# Antibody Fv variants against the GRASP65 homolog PDZ domain

The target was the GRASP-type PDZ domain of GRASP65 homolog protein 1 from Saccharomyces cerevisiae.

Target sequence: SGLRIVWVDEMQFQLQSFFDYIVGFNDDPVPVVSNQHGFSYPDYRRITSIFNEHCGRTLKVNIWSAKGGTFRDEYISIISKESDDLDDVSLNHDERRPSSGEAHQFQALGFKVQWTPL

Starting Fv, with heavy (HC) and light (LC) chains each numbered sequentially: VH: QVQLVQSGAEVKKPGASVKVSCKASGYTFNYNAINWVRQAPGQGLEWMGWILPGFDFANYAQKVQGRVTMTADTSTSTAYMDLRSLRSDDTAVYYCARDDGDLGGITFYVWGQGTTVTVSS VL: DIVMTQTPLSLSVTPGQPASISCKSSQSLEDYDGDIYLYWYLQKPGQPPQLLIYKVSNRASGVPDRFSGSGSGTDFTLKISRVEAEDVGIYYCMQSFGLQPTFGQGTKVEIK

Folding the sequences together gives this model.
């Protein structure tokens, strides 16, 4: 599974929806948590914290693009804080096999992601 | 100079597992996916999957999904392909190949020398 | 899964004569930016495959100009203007438009 970008605001020209996958932040893998069956899902609380810790600065985002299978780094300016009031549904998945998660929106940054089986 | 050097030939019985290694040199290992491609005797090329080292991010061909695990050890710049529950039709030469992103798209410019795996009773 | 179909599967060519290999895909390989993810490889006897052509028509480094690629939509062609002895081997087309790259069956080229 991977953290797929599924929508971008028009002003987010560094990201390409449906082709780009976020694979890490500052060269560290995307934070994950495991459900009771051993499948991993994104730790959106930790991801939001990473964004908010970089408010007023840039964050290195490690990207893999399905458009040709290429790797690149994007430096994204974090201008305002994301909400940390997260829905617990994404953290309590009872899946027994890999599946797509619910899309998650980063409101201030202007994009949505979805944990996607490859 | 970019180089991929694979482990030696293996002979296995049906039901066993095989783990093939692919040691990379001459570039920054974490920046390029390592792909695995196999070729059965007298047959064409069959893509098996790729691993992006350092990020635990992999994609497997549907035909081998559930039987294959691709891993990478960034401290030794070595990729591994572990194929389990071997069958006679897994007999093939197994290649690793680096995805060369500079040419746009999954492009296999650098290949390992190949590892022959024979599965026989 | 994108199916790649090559014709012919075997080709016997007099040295110095042209050769042409067709590759057809089960769907378009073009993204919305106009890039086309079609590639050609040559596997010489006893060797791993080597890249010949990337993105339809671009020759890889060191590939002689007698090799040319063309095509659009779902129909692609590799041409060798004058076949030489060193061109013997199996030619494969490959797509990487989908998440899972797939190869054609291969075309064996021999000198007669």
């Amino acid at each position: 599974s991977g953290l797929r970008i599924v929508w971008v605001d028009e002003m987010q020209f560094q990201l390409q929806s449906f082709f780009d996958y976020i694979v890490g932040f500052n060269d560290d893998p995307v934070p994950v948590v495991s459900n009771q069956h051993g499948f991993s899902y994104p730790d959106y609380r930790r991801i939001t914290s990473i964004f908010n810790e970089h408010c007023g600065r840039t964050l290195k985002v490690n990207i893999w693009s399905a458009k040709g299978g290429t790797f690149r780094d994007e430096y994204i300016s974090i201008i305002s804080k994301e909400s940390d009031d997260l829905d617990d549904v994404s953290l309590n998945h009872d899946e027994r096999r890999p599946s797509s998660g619910e899309a998650h929106q980063f409101q201030a940054l202007g994009f949505k992601v979805q944990w996607t089986p490859l | 100079q970019v180089q991929l050097v694979q482990s030696g030939a293996e002979v296995k019985k049906p039901g066993a597992s095989v783990k093939v290694s692919c040691k990379a040199s001459g570039y920054t290992f974490n920046y390029n996916a390592i792909n695995w491609v196999r070729q059965a005797p007298g047959q064409g090329l069959e893509w098996m999957g790729w691993i992006l080292p350092g990020f635990d991010f992999a994609n497997y061909a549907q035909k081998v999904q559930g039987r294959v695990t691709m891993t990478a050890d960034t401290s030794t710049s070595t990729a591994y392909m572990d194929l389990r529950s071997l069958r006679s039709d897994d007999t093939a030469v197994y290649y690793c190949a680096r995805d060369d992103g500079d040419l746009g798209g999954i492009t296999f410019y650098v290949w390992g020398q190949g590892t022959t795996v024979t599965v026989s009773s | 899964d994108i199916v790649m179909t090559q014709t012919p599967l075997s080709l016997s060519v007099t040295p110095g004569q042209p050769a042409s290999i067709s590759c057809k895909s089960s769907q378009s390989l073009e993204d919305y930016d106009g890039d086309i993810y079609l590639y050609w490889y040559l596997q010489k006897p006893g060797q791993p495959p080597q890249l010949l052509i990337y993105k339809v028509s671009n020759r890889a480094s060191g590939v002689p100009d007698r090799f040319s690629g063309s095509g659009s939509g779902t129909d692609f062609t590799l041409k060798i203007s004058r076949v030489e002895a060193e061109d013997v081997g199996i030619y494969y087309c490959m797509q990487s438009f989908g998440l899972q790259p797939t190869f054609g069956q291969g075309t064996k080229v021999e000198i007669k």

Every structure and binding outcome here came from prediction, and nothing was measured.

## Variant 1

The LC edits were Y to T at position 32 and D to Q at position 35. LC Y32 had grazed target Q16 and F19, while LC D35 had no steady contact.

The pair was predicted to be neutral, and the starting design remained the parent. The variant could not be placed reliably, but neither old side chain appeared to have contributed much.

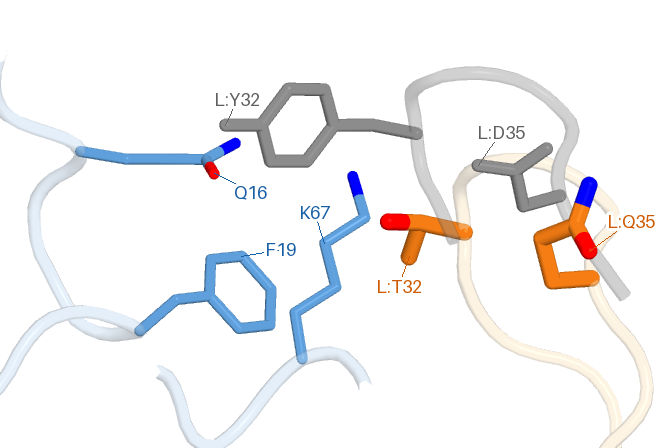
LC Y to T at position 32 and D to Q at position 35, with old side chains gray, new ones orange, and target Q16, F19 and K67 blue. Here and below, any dashes link polar atoms that lie close in one sampled model; only those that persist from model to model count as bonds in the text.

## Variant 2

HC L to V at position 52 came with LC D to Q at position 33 and LC L to V at position 99. HC L52 had rested on target V23, LC D33 had formed a salt bridge with target K67, and LC L99 had covered target W64 and A66.

This variant ranked worse than the parent, and its pose was uncertain. Shortened hydrophobic side chains or the lost charge could have been responsible.

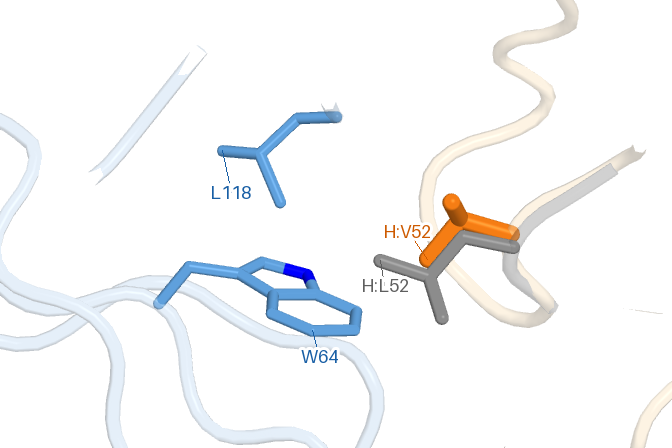
HC L to V at position 52, with target W64 and L118 and the parent overlaid on the new pose.

## Variant 3

The HC edits were F to I at position 55 and F to M at position 57, both in CDR-H2. HC F55 had lain against target V23, G24, D27, N62 and F71, and HC F57 against target G2, Y21, V23, W64 and L118.

Together they were predicted to be harmful. No dependable pose emerged. Both replacements were still hydrophobic, suggesting that this surface favored the size and flatness of the rings.

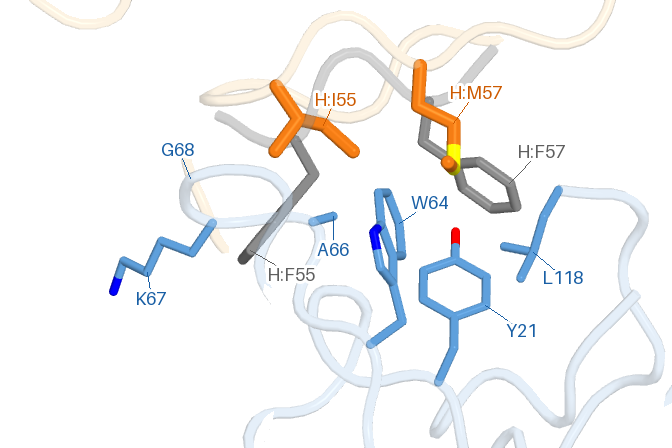
HC F to I at position 55 and F to M at position 57, with target Y21, W64 and L118 and the parent overlaid on the new pose.

## Variant 4

HC F to S at position 57 was paired with LC D to E at position 33. The ring had covered the patch around target Y21, V23 and W64, and the aspartate had paired with target K67.

These edits were predicted to diminish binding, and the new contacts were uncertain. Glutamate preserved the charge, so trading a large ring for a small polar serine was the likelier cause.

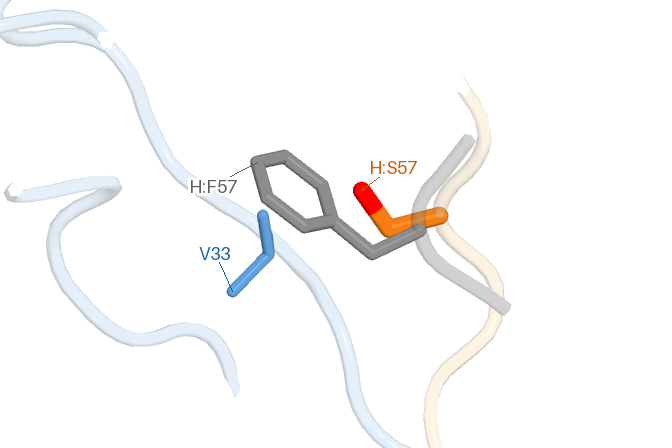
HC F to S at position 57, with target V33 and the parent overlaid on the new pose.

## Variant 5

The HC received A to L at position 33, in CDR-H1, and A to P at position 58, in CDR-H2. HC A33 had made no consistent contact, and HC A58 had only brushed target L118.

The modelled interface improved greatly, and this variant became the parent. HC L33 now reached target W64, while HC P58 still only brushed target L118. HC I106 lost its backbone hydrogen bond to target G68, and packing was lost between LC D31 and target K67 and between LC Y37 and target G68. Burying more of the tryptophan plausibly outweighed these losses, though proline may also have stiffened its loop.

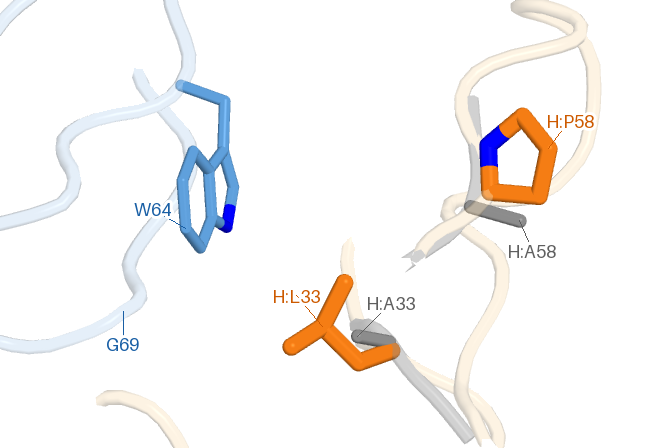
HC A to L at position 33 and A to P at position 58, with target W64 and G69.

## Variant 6

The HC edits were Y to K at position 31 and I to V at position 106. HC Y31 had leaned on target F71, and HC I106 had grazed target G69.

They were predicted to be harmless but brought no gain, so the parent stayed. HC K31 retained the contact with target F71 and formed salt bridges with target D27 and D73, while HC V106 skimmed target W64 and G69. Repulsion from nearby target K60 may have offset the bridges.

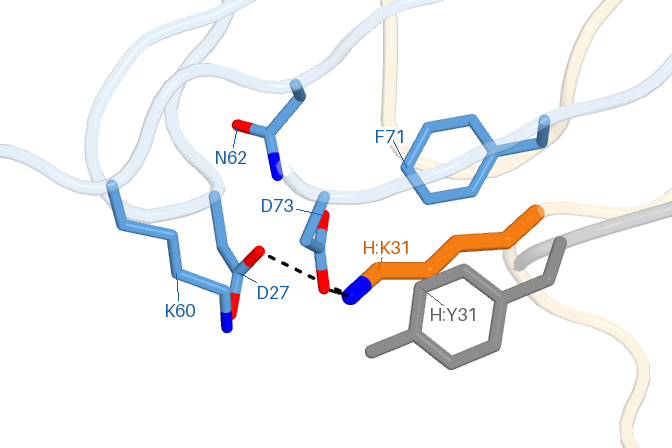
HC Y to K at position 31, with target D27, K60, F71 and D73.

## Variant 7

HC L to V at position 33 was combined with LC V to G at position 56. HC L33 had pressed against target W64, whereas LC V56 had no stable contact.

The modelled interface deteriorated. HC V33 scarcely reached target W64, LC G56 made no steady contact, and several other contacts shifted. Like the original alanine, valine was probably too short to cover the tryptophan.

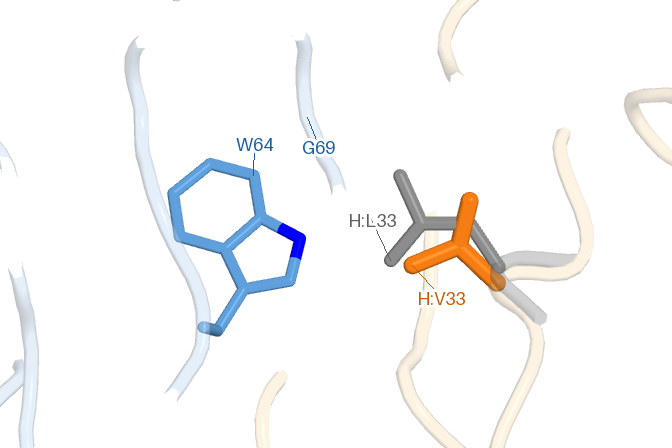
HC L to V at position 33, with target W64 and G69.

## Variant 8

This variant combined HC Y to K at position 31, LC V to G at position 56 and LC G to S at position 98. Of the old residues, only HC Y31 had a steady contact, with target F71.

The set was predicted to be beneficial and was carried forward. HC K31 again bridged to target D27 and D73, near target K60, and neither new LC residue engaged the target. HC D56 gained contact with target P29, HC G105 formed a backbone hydrogen bond with target K67, and HC I106 replaced HC L52 against target W64. Since the lysine had brought no gain in variant 6, indirect effects of the LC edits may have mattered, but no edit was isolated.

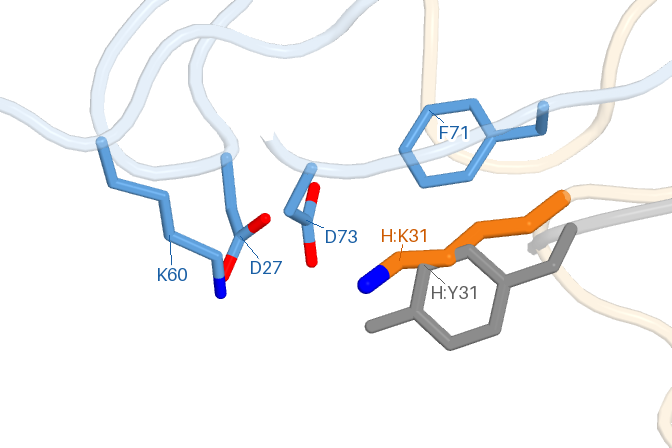
HC Y to K at position 31, alongside target D27, K60, F71 and D73.

## Variant 9

The HC edits were K to Y at position 31 and D to R at position 56. HC K31 had paired with target D27 and D73 and touched target F71, and HC D56 had rested on target P29.

The variant ranked about level with the parent and was not kept. HC Y31 touched target F71 without the salt bridges, and HC R56 still met target P29. Charge at these positions therefore seemed to matter little, unless the effects cancelled.

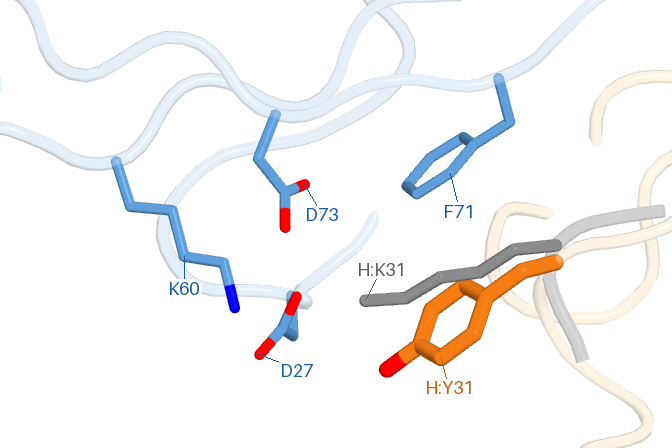
HC K to Y at position 31, with target D27, K60, F71 and D73.

## Variant 10

HC D to L at position 99 and HC G to T at position 101 accompanied LC D to S at position 31. HC D99 had grazed target G69, HC G101 had skimmed target G68 through T70, and LC D31 had bridged to target K67.

The combination was predicted to be deleterious. HC L99 and T101 settled against target G69 and T70, respectively, but target K67 lost its salt bridges to LC positions 31 and 35. Those losses may have outweighed both the added packing and a new hydrogen bond from LC Y37 to that lysine's backbone.

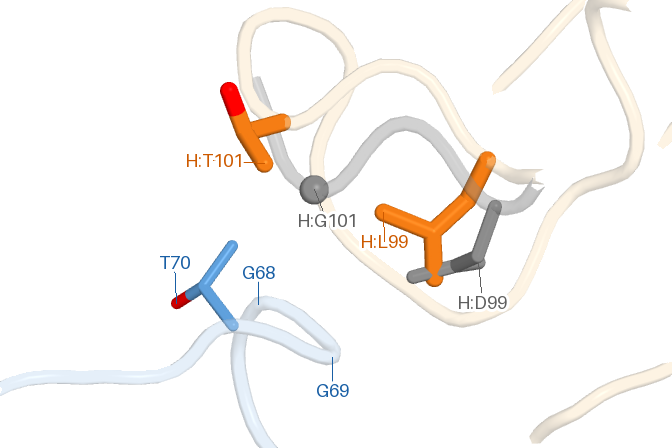
HC D to L at position 99 and G to T at position 101, with target G68, G69 and T70.

## Variant 11

The edits were HC D to N at position 99 and LC L to E at position 99. HC D99 had lightly touched target G69, and LC L99 had lain against target Y21 and W64.

The variant ranked worse despite new polar contacts. HC N99 hydrogen-bonded to the backbone of target G69. LC E99 formed a salt bridge with target R4 and a hydrogen bond with target Y21, but also sat against target W64, A66 and L118. Stripping water from a carboxylate in such hydrophobic surroundings may have cost more than the bonds returned. Removal of HC D99, shared with variant 10, was another possible cause.

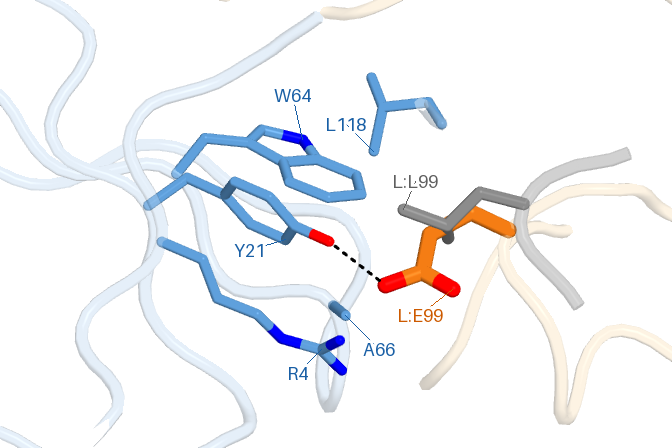
LC L to E at position 99, with target R4, Y21, W64, A66 and L118.

## Variant 12

The HC received P to V at position 58 and G to Q at position 105, the latter in CDR-H3. HC P58 had brushed target L118, and HC G105 had shared a backbone hydrogen bond with target K67.

The pair was predicted to boost binding, and this variant became the parent. HC Q105 hydrogen-bonded to target W64 and lay against target G69, now its backbone partner. HC V58 only grazed target S1 and L118. HC L52, HC F55 and LC L99 gained packing, while HC D56 loosened from target P29 and LC D35 lost its salt bridge. The glutamine's contacts offered the likelier explanation, though removing proline could have contributed.

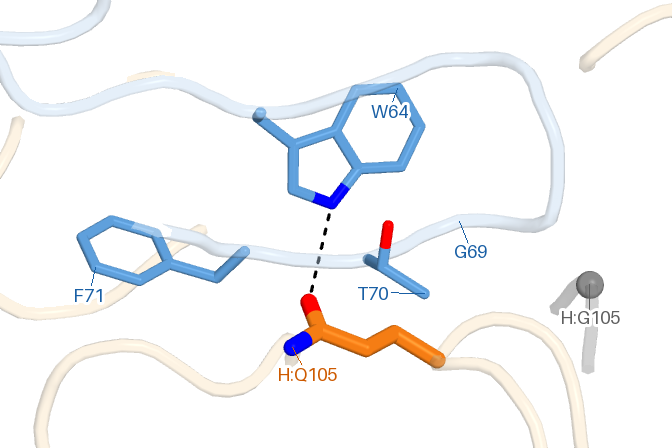
HC G to Q at position 105, with target W64, G69, T70 and F71 and the parent overlaid on the new pose.

## Variant 13

HC F to K at position 55 and HC D to E at position 56 came with LC L to I at position 99. HC F55 had spanned target V23, G24, D27, D28, N62 and F71. HC D56 had grazed target P29, and LC L99 had covered target W64 and A66.

The variant ranked far worse and had no trustworthy pose. The other edits were conservative, so replacing the broadly packed ring with a flexible, charged lysine was the likeliest cause, despite the acidic target residues nearby.

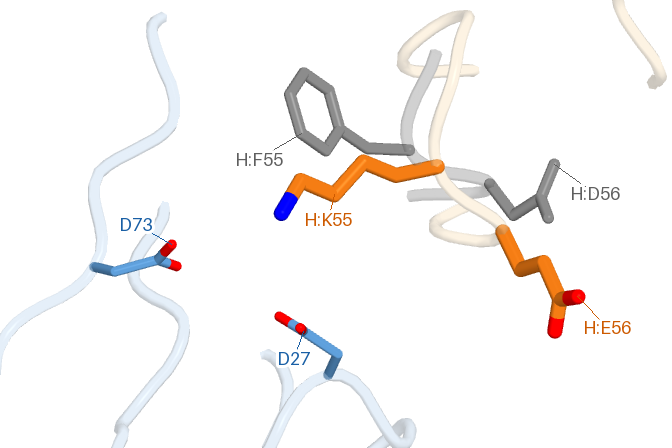
HC F to K at position 55 and D to E at position 56, with target D27 and D73 and the parent overlaid on the new pose.

## Variant 14

The HC edits were D to V at position 56, F to Y at position 57 and N to V at position 59. HC D56 had skimmed target P29, HC F57 had covered target G2, Y21, V23, W64 and L118, and HC N59 had touched target L118.

They were predicted to be strongly deleterious, and the Fv could not be positioned with confidence. The hydrophobic patch may not have accommodated tyrosine's hydroxyl, or the branched valines may have distorted CDR-H2.

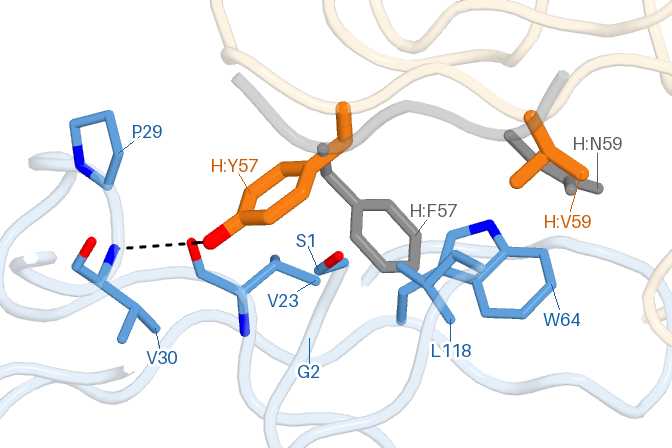
HC F to Y at position 57 and N to V at position 59, with target G2, V23, W64 and L118.

## The final design and what the target favored

Variant 12 was best overall, ranking far better than the start, with a confidently predicted interface. It carried the new residues HC K31, L33, V58 and Q105, and LC G56 and S98.

Final sequence: VH: QVQLVQSGAEVKKPGASVKVSCKASGYTFNKNLINWVRQAPGQGLEWMGWILPGFDFVNYAQKVQGRVTMTADTSTSTAYMDLRSLRSDDTAVYYCARDDGDLGQITFYVWGQGTTVTVSS VL: DIVMTQTPLSLSVTPGQPASISCKSSQSLEDYDGDIYLYWYLQKPGQPPQLLIYKGSNRASGVPDRFSGSGSGTDFTLKISRVEAEDVGIYYCMQSFSLQPTFGQGTKVEIK

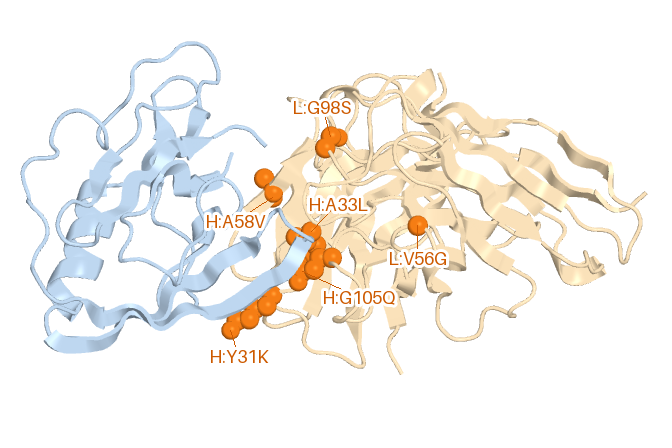
The final complex, with the target pale blue, the binder pale orange and side chains that differ from the start as orange spheres.

The predictions favored phenylalanine at HC positions 55 and 57, covering the strand surface around target Y21, V23, W64 and F71. They also favored surrounding target W64 with hydrophobic side chains, namely HC L33, W50 and I106 and LC L99, with glutamine at HC position 105 supplying a hydrogen bond. Acidic CDR-L1 residues appeared to suit target K67, while HC position 31 accepted lysine or tyrosine.

The edits to avoid, as far as combined changes could show, were replacing either phenylalanine, shortening HC L33, putting a carboxylate at LC position 99, and removing HC D99, LC D31 or LC D33. Extra salt bridges did not reliably improve predicted binding.